The target is an FCD domain-containing protein from Sutterellaceae.

Target sequence: CEFQLLQNIKRQATHDMTQNILEQLKLAGFDELEFNEARLMIELSVIPFVIQRLTPAIQAQMRSLAQSIRTHASEPTKADAYLMEFHLLMLRSCGNRVMEVFAGVVRTYFQSTQHLIKDLPKEYYEKRAELCDSLLAALNKKSVEESCKILKAMIEGKPSSL

Starting minibinder sequence: MRRRRRRLRRLFREFFEHMREEFREELGGDREFFDELVAEFFRRAKTPRSYFREFFRFLARLVIRVARR

Modelled complex:
Amino acid sequence: CEFQLLQNIKRQATHDMTQNILEQLKLAGFDELEFNEARLMIELSVIPFVIQRLTPAIQAQMRSLAQSIRTHASEPTKADAYLMEFHLLMLRSCGNRVMEVFAGVVRTYFQSTQHLIKDLPKEYYEKRAELCDSLLAALNKKSVEESCKILKAMIEGKPSSL
Amino acid sequence: MRRRRRRLRRLFREFFEHMREEFREELGGDREFFDELVAEFFRRAKTPRSYFREFFRFLARLVIRVARR
Repeated sequence: CEFQLLQNIKRQATHDMTQNILEQLKLAGFDELEFNEARLMIELSVIPFVIQRLTPAIQAQMRSLAQSIRTHASEPTKADAYLMEFHLLMLRSCGNRVMEVFAGVVRTYFQSTQHLIKDLPKEYYEKRAELCDSLLAALNKKSVEESCKILKAMIEGKPSSL
Repeated sequence: MRRRRRRLRRLFREFFEHMREEFREELGGDREFFDELVAEFFRRAKTPRSYFREFFRFLARLVIRVARR
């Protein structure tokens, strides 16, 4: 309990500082292309470590999240939140707490794009759920190449502002 | 704009100091590498937009280095 409380306090402080940085950077005219390049650079590079460190418990959670996207495909806000959580859980599986900083950035980005997803059809989220299933299968087969292809497609296919 | 740039430098300096302490265990023997990345960040980040680009370059290099351990 005391150890868990201290961990929660540290995570909250890191989260708050990251949010402050992102707020200041948004005022500077954030470039979505530069952000997508950063996502590709970081996220593809950690795939080998995710493959090595993915546990059955995390795999089950990822499968459950992918199913939740499918179940809520007609509710874009809910489906997108599950898609975000699937993505964040995978990244955290690289076994590196420093990833929590980048995970916070990705979360903020998903939240900032909610106005773009509200009118997306259920077929969009059904396709996202299929990509999640394929990514998890590729990770389970320990295929770095296929996992990177699928993750790249997921990042590049997300709606963005102009 | 001078006030905003000073605020950004202060904010990132505080953030990097926080990261250095918060992730002490994860950094382990990579603290010199961390300090080099921070120095490079401040050398390259001149405008608010470049702060964004250099921040993600910093994160990418750090995460990859620490994950390989």

All structures and binding outcomes here are computed predictions, not measurements.

If I had to sum up the prediction for F23L/E26R/L59Y, it would be far worse than the starting design, which is the initial reference. In that design, binder Phe23 rests on target Arg97, Val98 and Val101, binder Glu26 forms a salt bridge with that arginine, and binder Leu59 meets target Val101 and Phe102. The mutant cannot be placed reliably on the target. Charge repulsion and a buried tyrosine hydroxyl are both plausible causes.

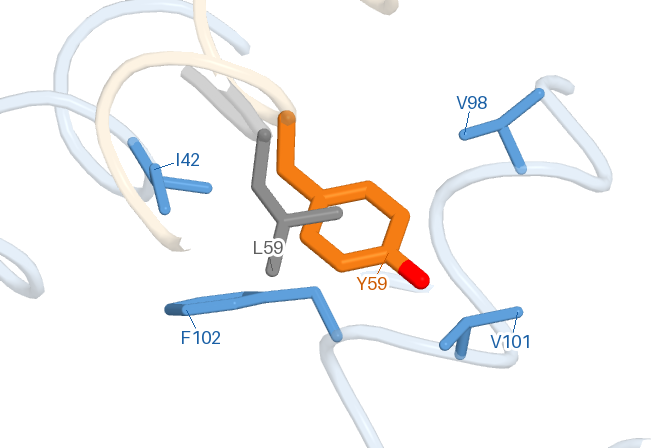
L59Y, with the old side chain in gray, the new one in orange, and target Ile42, Val98, Val101 and Phe102 in blue. These views use one predicted model apiece and draw its polar contacts as dashes; the text follows the consensus of the predictions, so the two can differ.

If R53I/F56K/L62F is tested, it is expected to come out far behind the reference. Binder Phe56 normally sits among target Phe35, Ala38, Phe102 and Val105, while binder Leu62 touches target Val98 and binder Arg53 grazes target Glu34. No dependable complex emerges for the mutant. Putting a lysine charge into a hydrophobic cluster seems the likeliest cost, though it is not isolated.

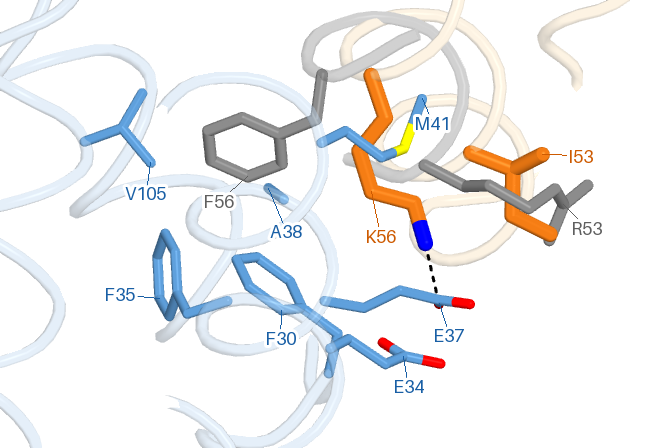
F56K and R53I beside target Glu34, Phe35, Ala38 and Val105.

According to the prediction, the V63F mutant binds the target worse than the reference. Binder Val63, on helix 3, lies against target Val98 and Met99, with a backbone hydrogen bond to Asn96. Phenylalanine reaches target Val46 and Cys94 but leaves Val98, and the hydrogen bond passes to binder Val66. The ring may be bulky enough to shift how the helix sits.

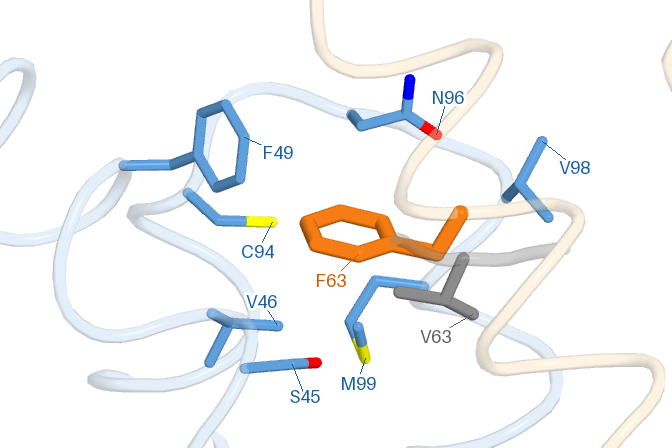
V63F among target Val46, Cys94, Asn96, Val98 and Met99.

For F15M, the computed verdict is a loss. Binder Phe15, on helix 1, spans target Met17, Ile21 and Val101, and methionine trades the last of these for Thr18. Binder Phe12 also leaves target Leu25, while binder Glu22 exchanges contact with target Lys10 for a hydrogen bond to Thr14. A flexible, unbranched side chain may fill this patch less well.

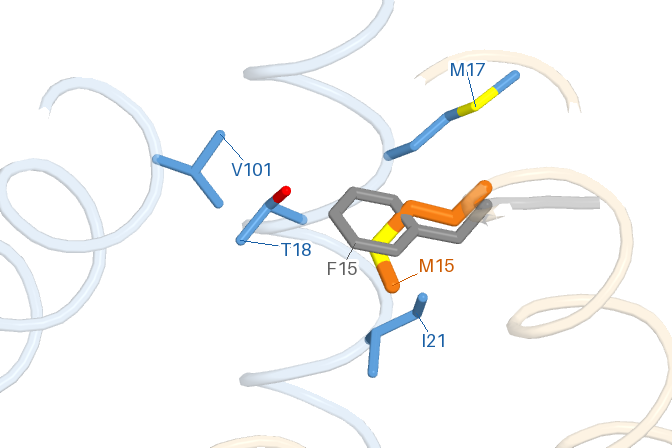
F15M with target Met17, Thr18, Ile21 and Val101.

The short version for P48R/A60I/L62Y is much worse predicted binding. In the reference, binder Pro48 touches target Ala28, binder Ala60 lies against target Met41 and Ile42, and binder Leu62 meets target Val98. All three replacements are larger, so crowding is a reasonable guess, but the mutant has no trustworthy bound structure in which to check it.

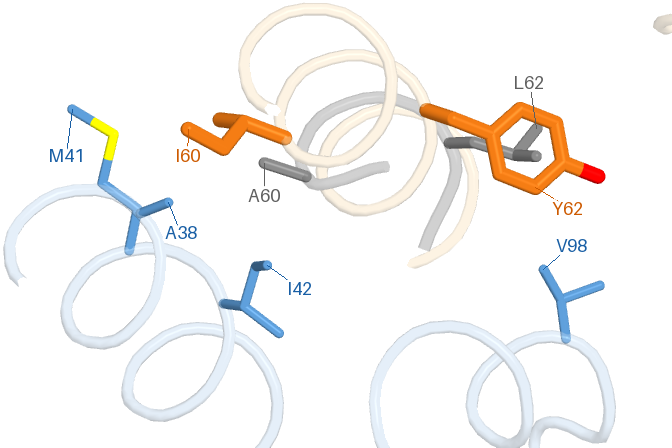
A60I and L62Y near target Ala38, Met41, Ile42 and Val98.

For F23E, predicted affinity is compromised. Glutamate keeps none of the ring's steady contacts with target Arg97, Val98 and Val101, and the salt bridge from binder Glu26 to that arginine disappears too. Despite the positive charge nearby, this position appears to need hydrophobic packing, which may also hold the arginine in place.

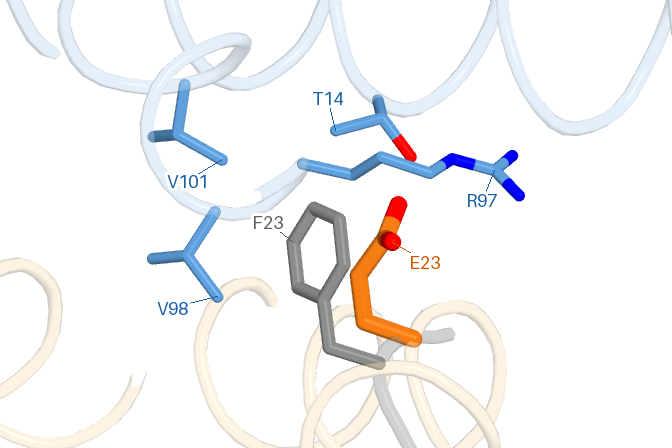
F23E facing target Thr14, Arg97, Val98 and Val101.

In a word, the prediction for F15L/V66L/A67L is neutral. Binder Leu15 keeps target Met17 and Ile21 but not Val101, and binder Leu66 only brushes target Asn96 and Val98. Binder Leu67 gives up alanine's backbone hydrogen bond to target Arg53 while spreading from Phe49 onto Val46, Cys94 and Asn96. Gains and losses may cancel, and the reference stays.

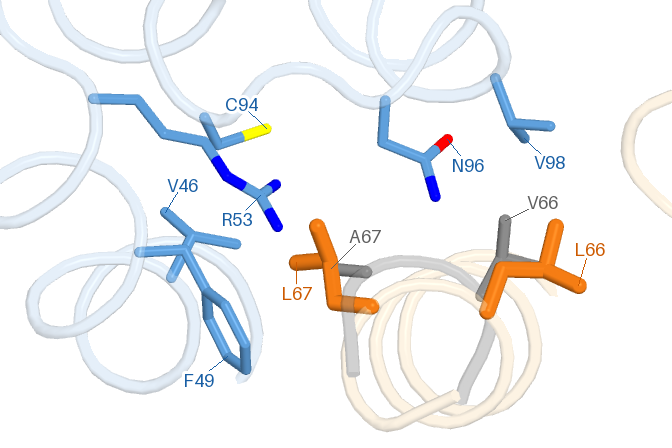
A67L and V66L with target Val46, Phe49, Arg53, Cys94 and Asn96.

If R68Y is tested, it is expected to finish about level with the reference. Near the binder's C-terminus, tyrosine keeps arginine's contact with target Phe49 and adds packing on Ser45 and a hydrogen bond to its backbone. Elsewhere some contacts form and others go, including that of binder Phe56 with target Phe102, which may offset the local gain. The mutation is not kept.

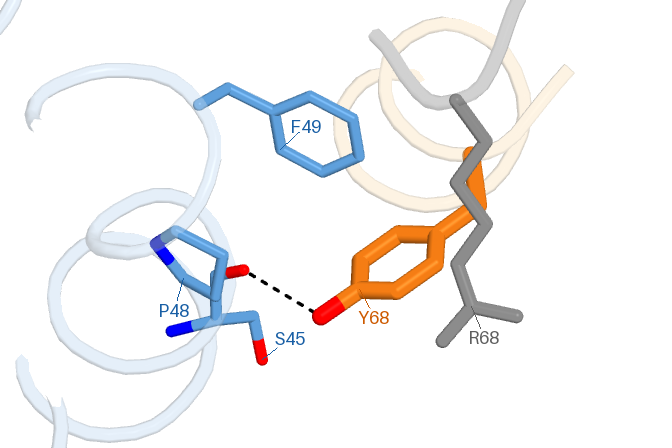
R68Y beside target Ser45, Pro48 and Phe49.

The F23D mutant is predicted to bind far worse than the reference. Aspartate replaces the ring that covers target Arg97, Val98 and Val101, and no reliable binding arrangement is found. As with glutamate, a charge probably suits this largely nonpolar spot poorly, and the shorter side chain offers even less carbon for packing.

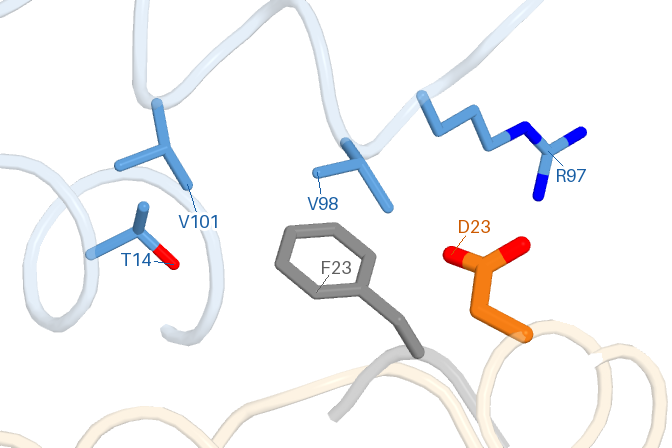
F23D with target Thr14, Arg97, Val98 and Val101.

For F23L alone, the modelled verdict is a loss. Leucine holds target Arg97 and Val98 but misses Val101, and binder Phe12 loses target Leu25. Hydrophobicity without the ring's breadth seems insufficient. The drop is smaller than for F23L/E26R/L59Y, suggesting that one or both of the other mutations add damage there.

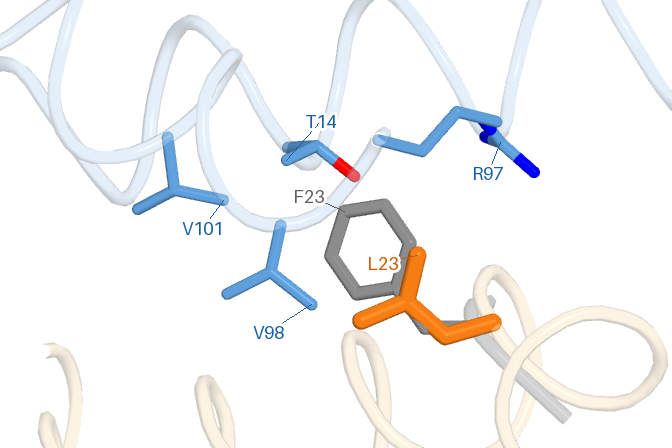
F23L against target Thr14, Arg97, Val98 and Val101.

The short version for P48M/L59V/V63I is weaker predicted binding. Binder Met48 still touches target Ala28, and binder Ile63 preserves valine's contacts. Binder Val59, however, scarcely reaches target Val101 and Phe102, where leucine makes firm contact. That shortening is the most visible suspect, and a new salt bridge from binder Arg53 to target Glu34 does not rescue the mutant.

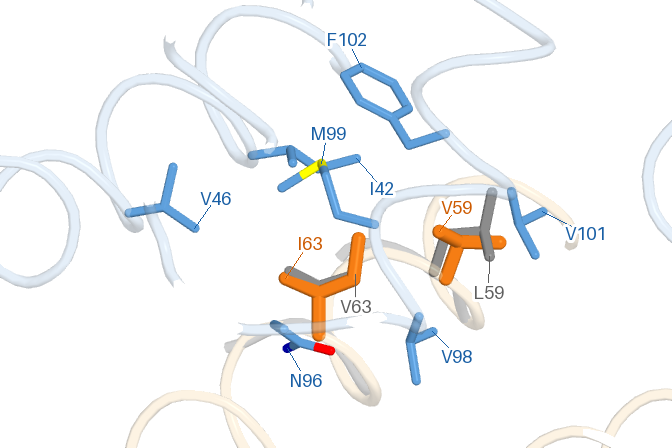
V63I and L59V near target Val98, Met99, Val101 and Phe102.

For R7E/L8K/F23M, computed affinity is compromised. Binder positions 7 and 8 only skim target Gln24 in the reference and engage little after mutation. Binder Met23 keeps target Val98 and Val101 but loses Arg97. This fits a preference for phenylalanine at that position, although the two charge changes may contribute.

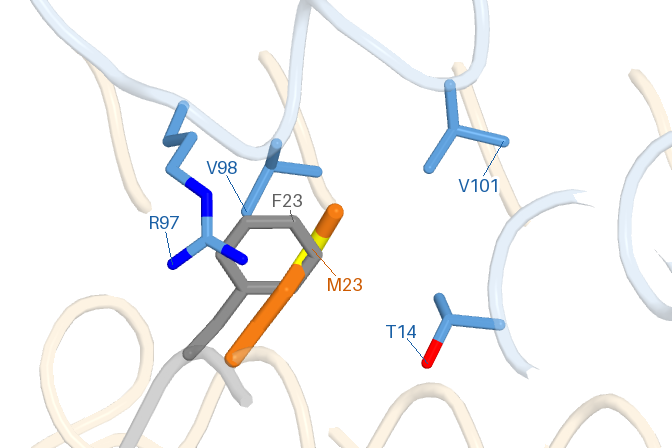
F23M beside target Thr14, Arg97, Val98 and Val101.

If I had to sum up the prediction for M19I/R68G/R69Y in a word, it would be worse. Binder position 19 remains marginal near target Val101, binder Gly68 nearly loses target Phe49, and binder Tyr69 drops a faint contact with target Arg53. These small changes do not clearly explain the result, though glycine could fray the end of helix 3.

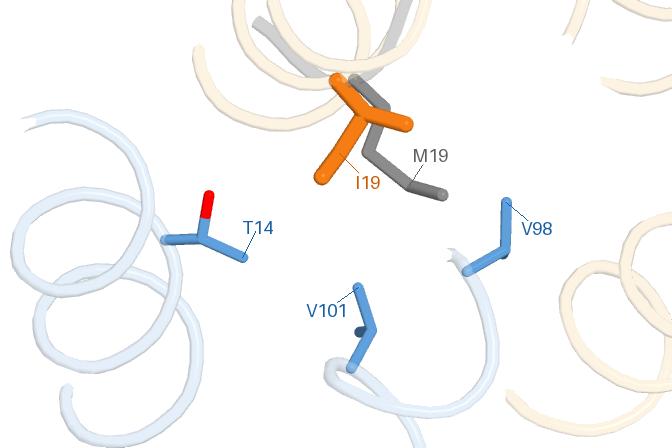
M19I near target Thr14, Val98 and Val101.

If V63I is tested alone, it is expected to come out ahead, and it becomes the new reference. Isoleucine still lies on target Val98 and Met99, although the backbone hydrogen bond to Asn96 is gone. No new partner explains the gain, but one extra carbon may fill the space without phenylalanine's bulk. The earlier loss with P48M/L59V/V63I therefore probably comes from one or both of its other mutations.

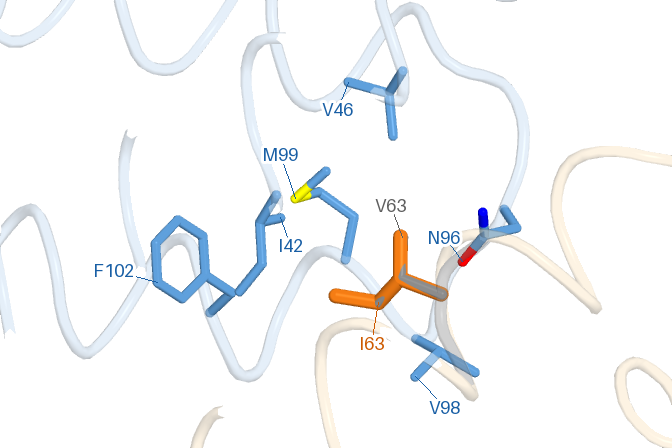
V63I among target Ile42, Asn96, Val98 and Met99.

According to the prediction, R53H/F55Y/A60T binds far worse than the reference, which now carries V63I. Binder Tyr55 leaves target Ile21, phenylalanine's partner, for glancing contacts with Thr18, Val101 and Val105. Binder Thr60 stays on target Met41 and Ile42, and binder His53 remains peripheral. New hydroxyl groups in nonpolar surroundings could be costly, but neither is tested separately.

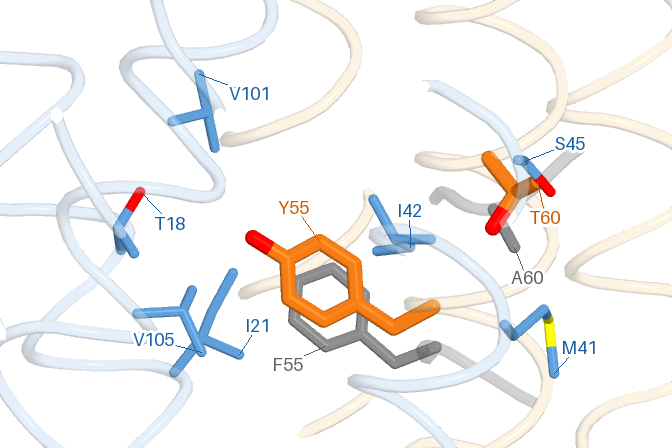
A60T and F55Y with target Ile21, Met41, Ile42 and Val105.

For L11I/E22D/R49T, the computed verdict is neutral. Binder Asp22 keeps the salt bridge to target Arg97 and adds a backbone hydrogen bond to it, a hydrogen bond to Thr14 and contact with Lys10. Meanwhile binder Ile11 loses target Ile21, and binder Thr49 forfeits the salt bridge to target Asp31. The changes may balance, and none is carried forward.

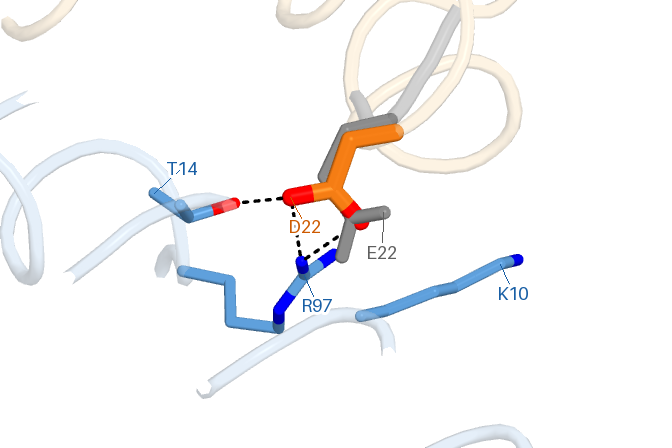
E22D beside target Lys10, Thr14 and Arg97.

The short version for L8I/F56L/V66L is better predicted binding, and all three join the reference. Binder Leu56 keeps target Phe35 and Ala38 but releases Phe102 and Val105. Binder Ile8 leaves target Gln24, and binder Leu66 loosens on target Asn96. Thinner contacts do not explain a gain. Leucine might ease the fit or, being more helix-favoring than valine, stabilize helix 3.

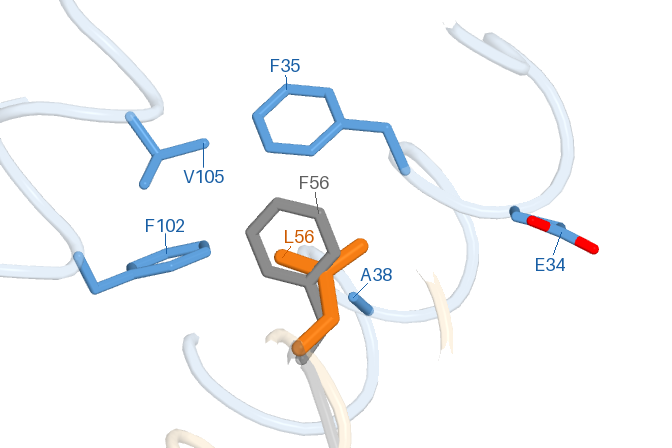
F56L among target Phe35, Ala38, Phe102 and Val105.

For H18Q/A67V/R68S, predicted affinity is improved, and the mutations are kept. Binder Val67 adds target Cys94 while retaining Phe49 and the backbone hydrogen bond to target Arg53, which the earlier leucine gives up. Binder Ser68 still touches target Phe49, and binder Gln18 holds target Ala13 and Met17 but leaves Thr14. Binder Phe15 and Glu22 pick up that threonine while losing, respectively, target Val101 and the Arg97 salt bridge. A snugger fit for valine is plausible, but the credit belongs to the set.

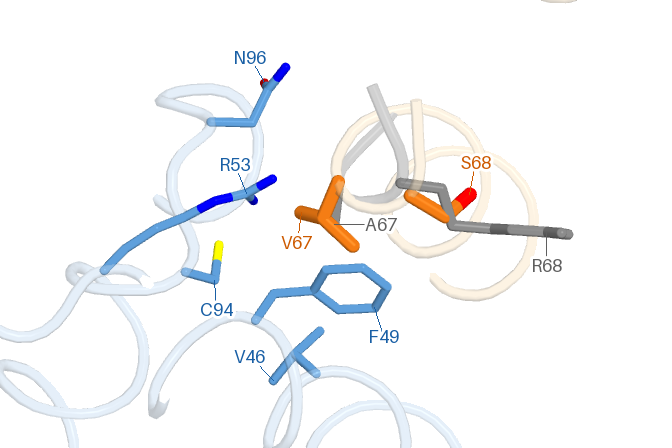
A67V and R68S near target Phe49, Arg53, Cys94 and Asn96.

The best design overall carries L8I/H18Q/F56L/V63I/V66L/A67V/R68S. It is predicted to bind far better than the start, with a confidently modelled interface.

Final sequence: MRRRRRRIRRLFREFFEQMREEFREELGGDREFFDELVAEFFRRAKTPRSYFREFLRFLARLIIRLVSR

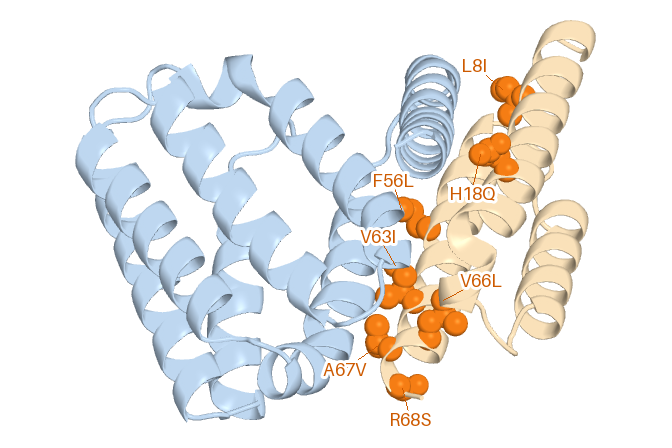
The final complex, with the target in pale blue, the binder in pale orange, and side chains that differ from the start as orange spheres.

The predictions favor a hydrophobic face built from binder helices 1 and 3. On helix 1, the clearest preference is Phe23 against target Arg97, Val98 and Val101, where leucine and both acids each fare worse alone. Binder Phe12 and Phe15 cover the patch around target Ile21, and phenylalanine beats methionine at position 15.

On helix 3, binder Phe52 meets target Leu25, Phe30 and Phe35, and binder position 63 prefers isoleucine to valine or phenylalanine beside target Met99. Combined mutants suggest, less firmly, that the binder should have phenylalanine at 55, leucine at 56 and 59, a small alanine at 60, and valine at 67 against target Phe49 and Cys94. At the margins, binder Glu26 and Arg49 pair with target Arg97 and Asp31, respectively.

The predictions argue against charges within this face and a bulky ring at binder position 63, and more tentatively against hydroxyls at 55 and 60, a positive charge at 26 and glycine at 68. They favor nonpolar side chains sized to their sites over simply adding contacts.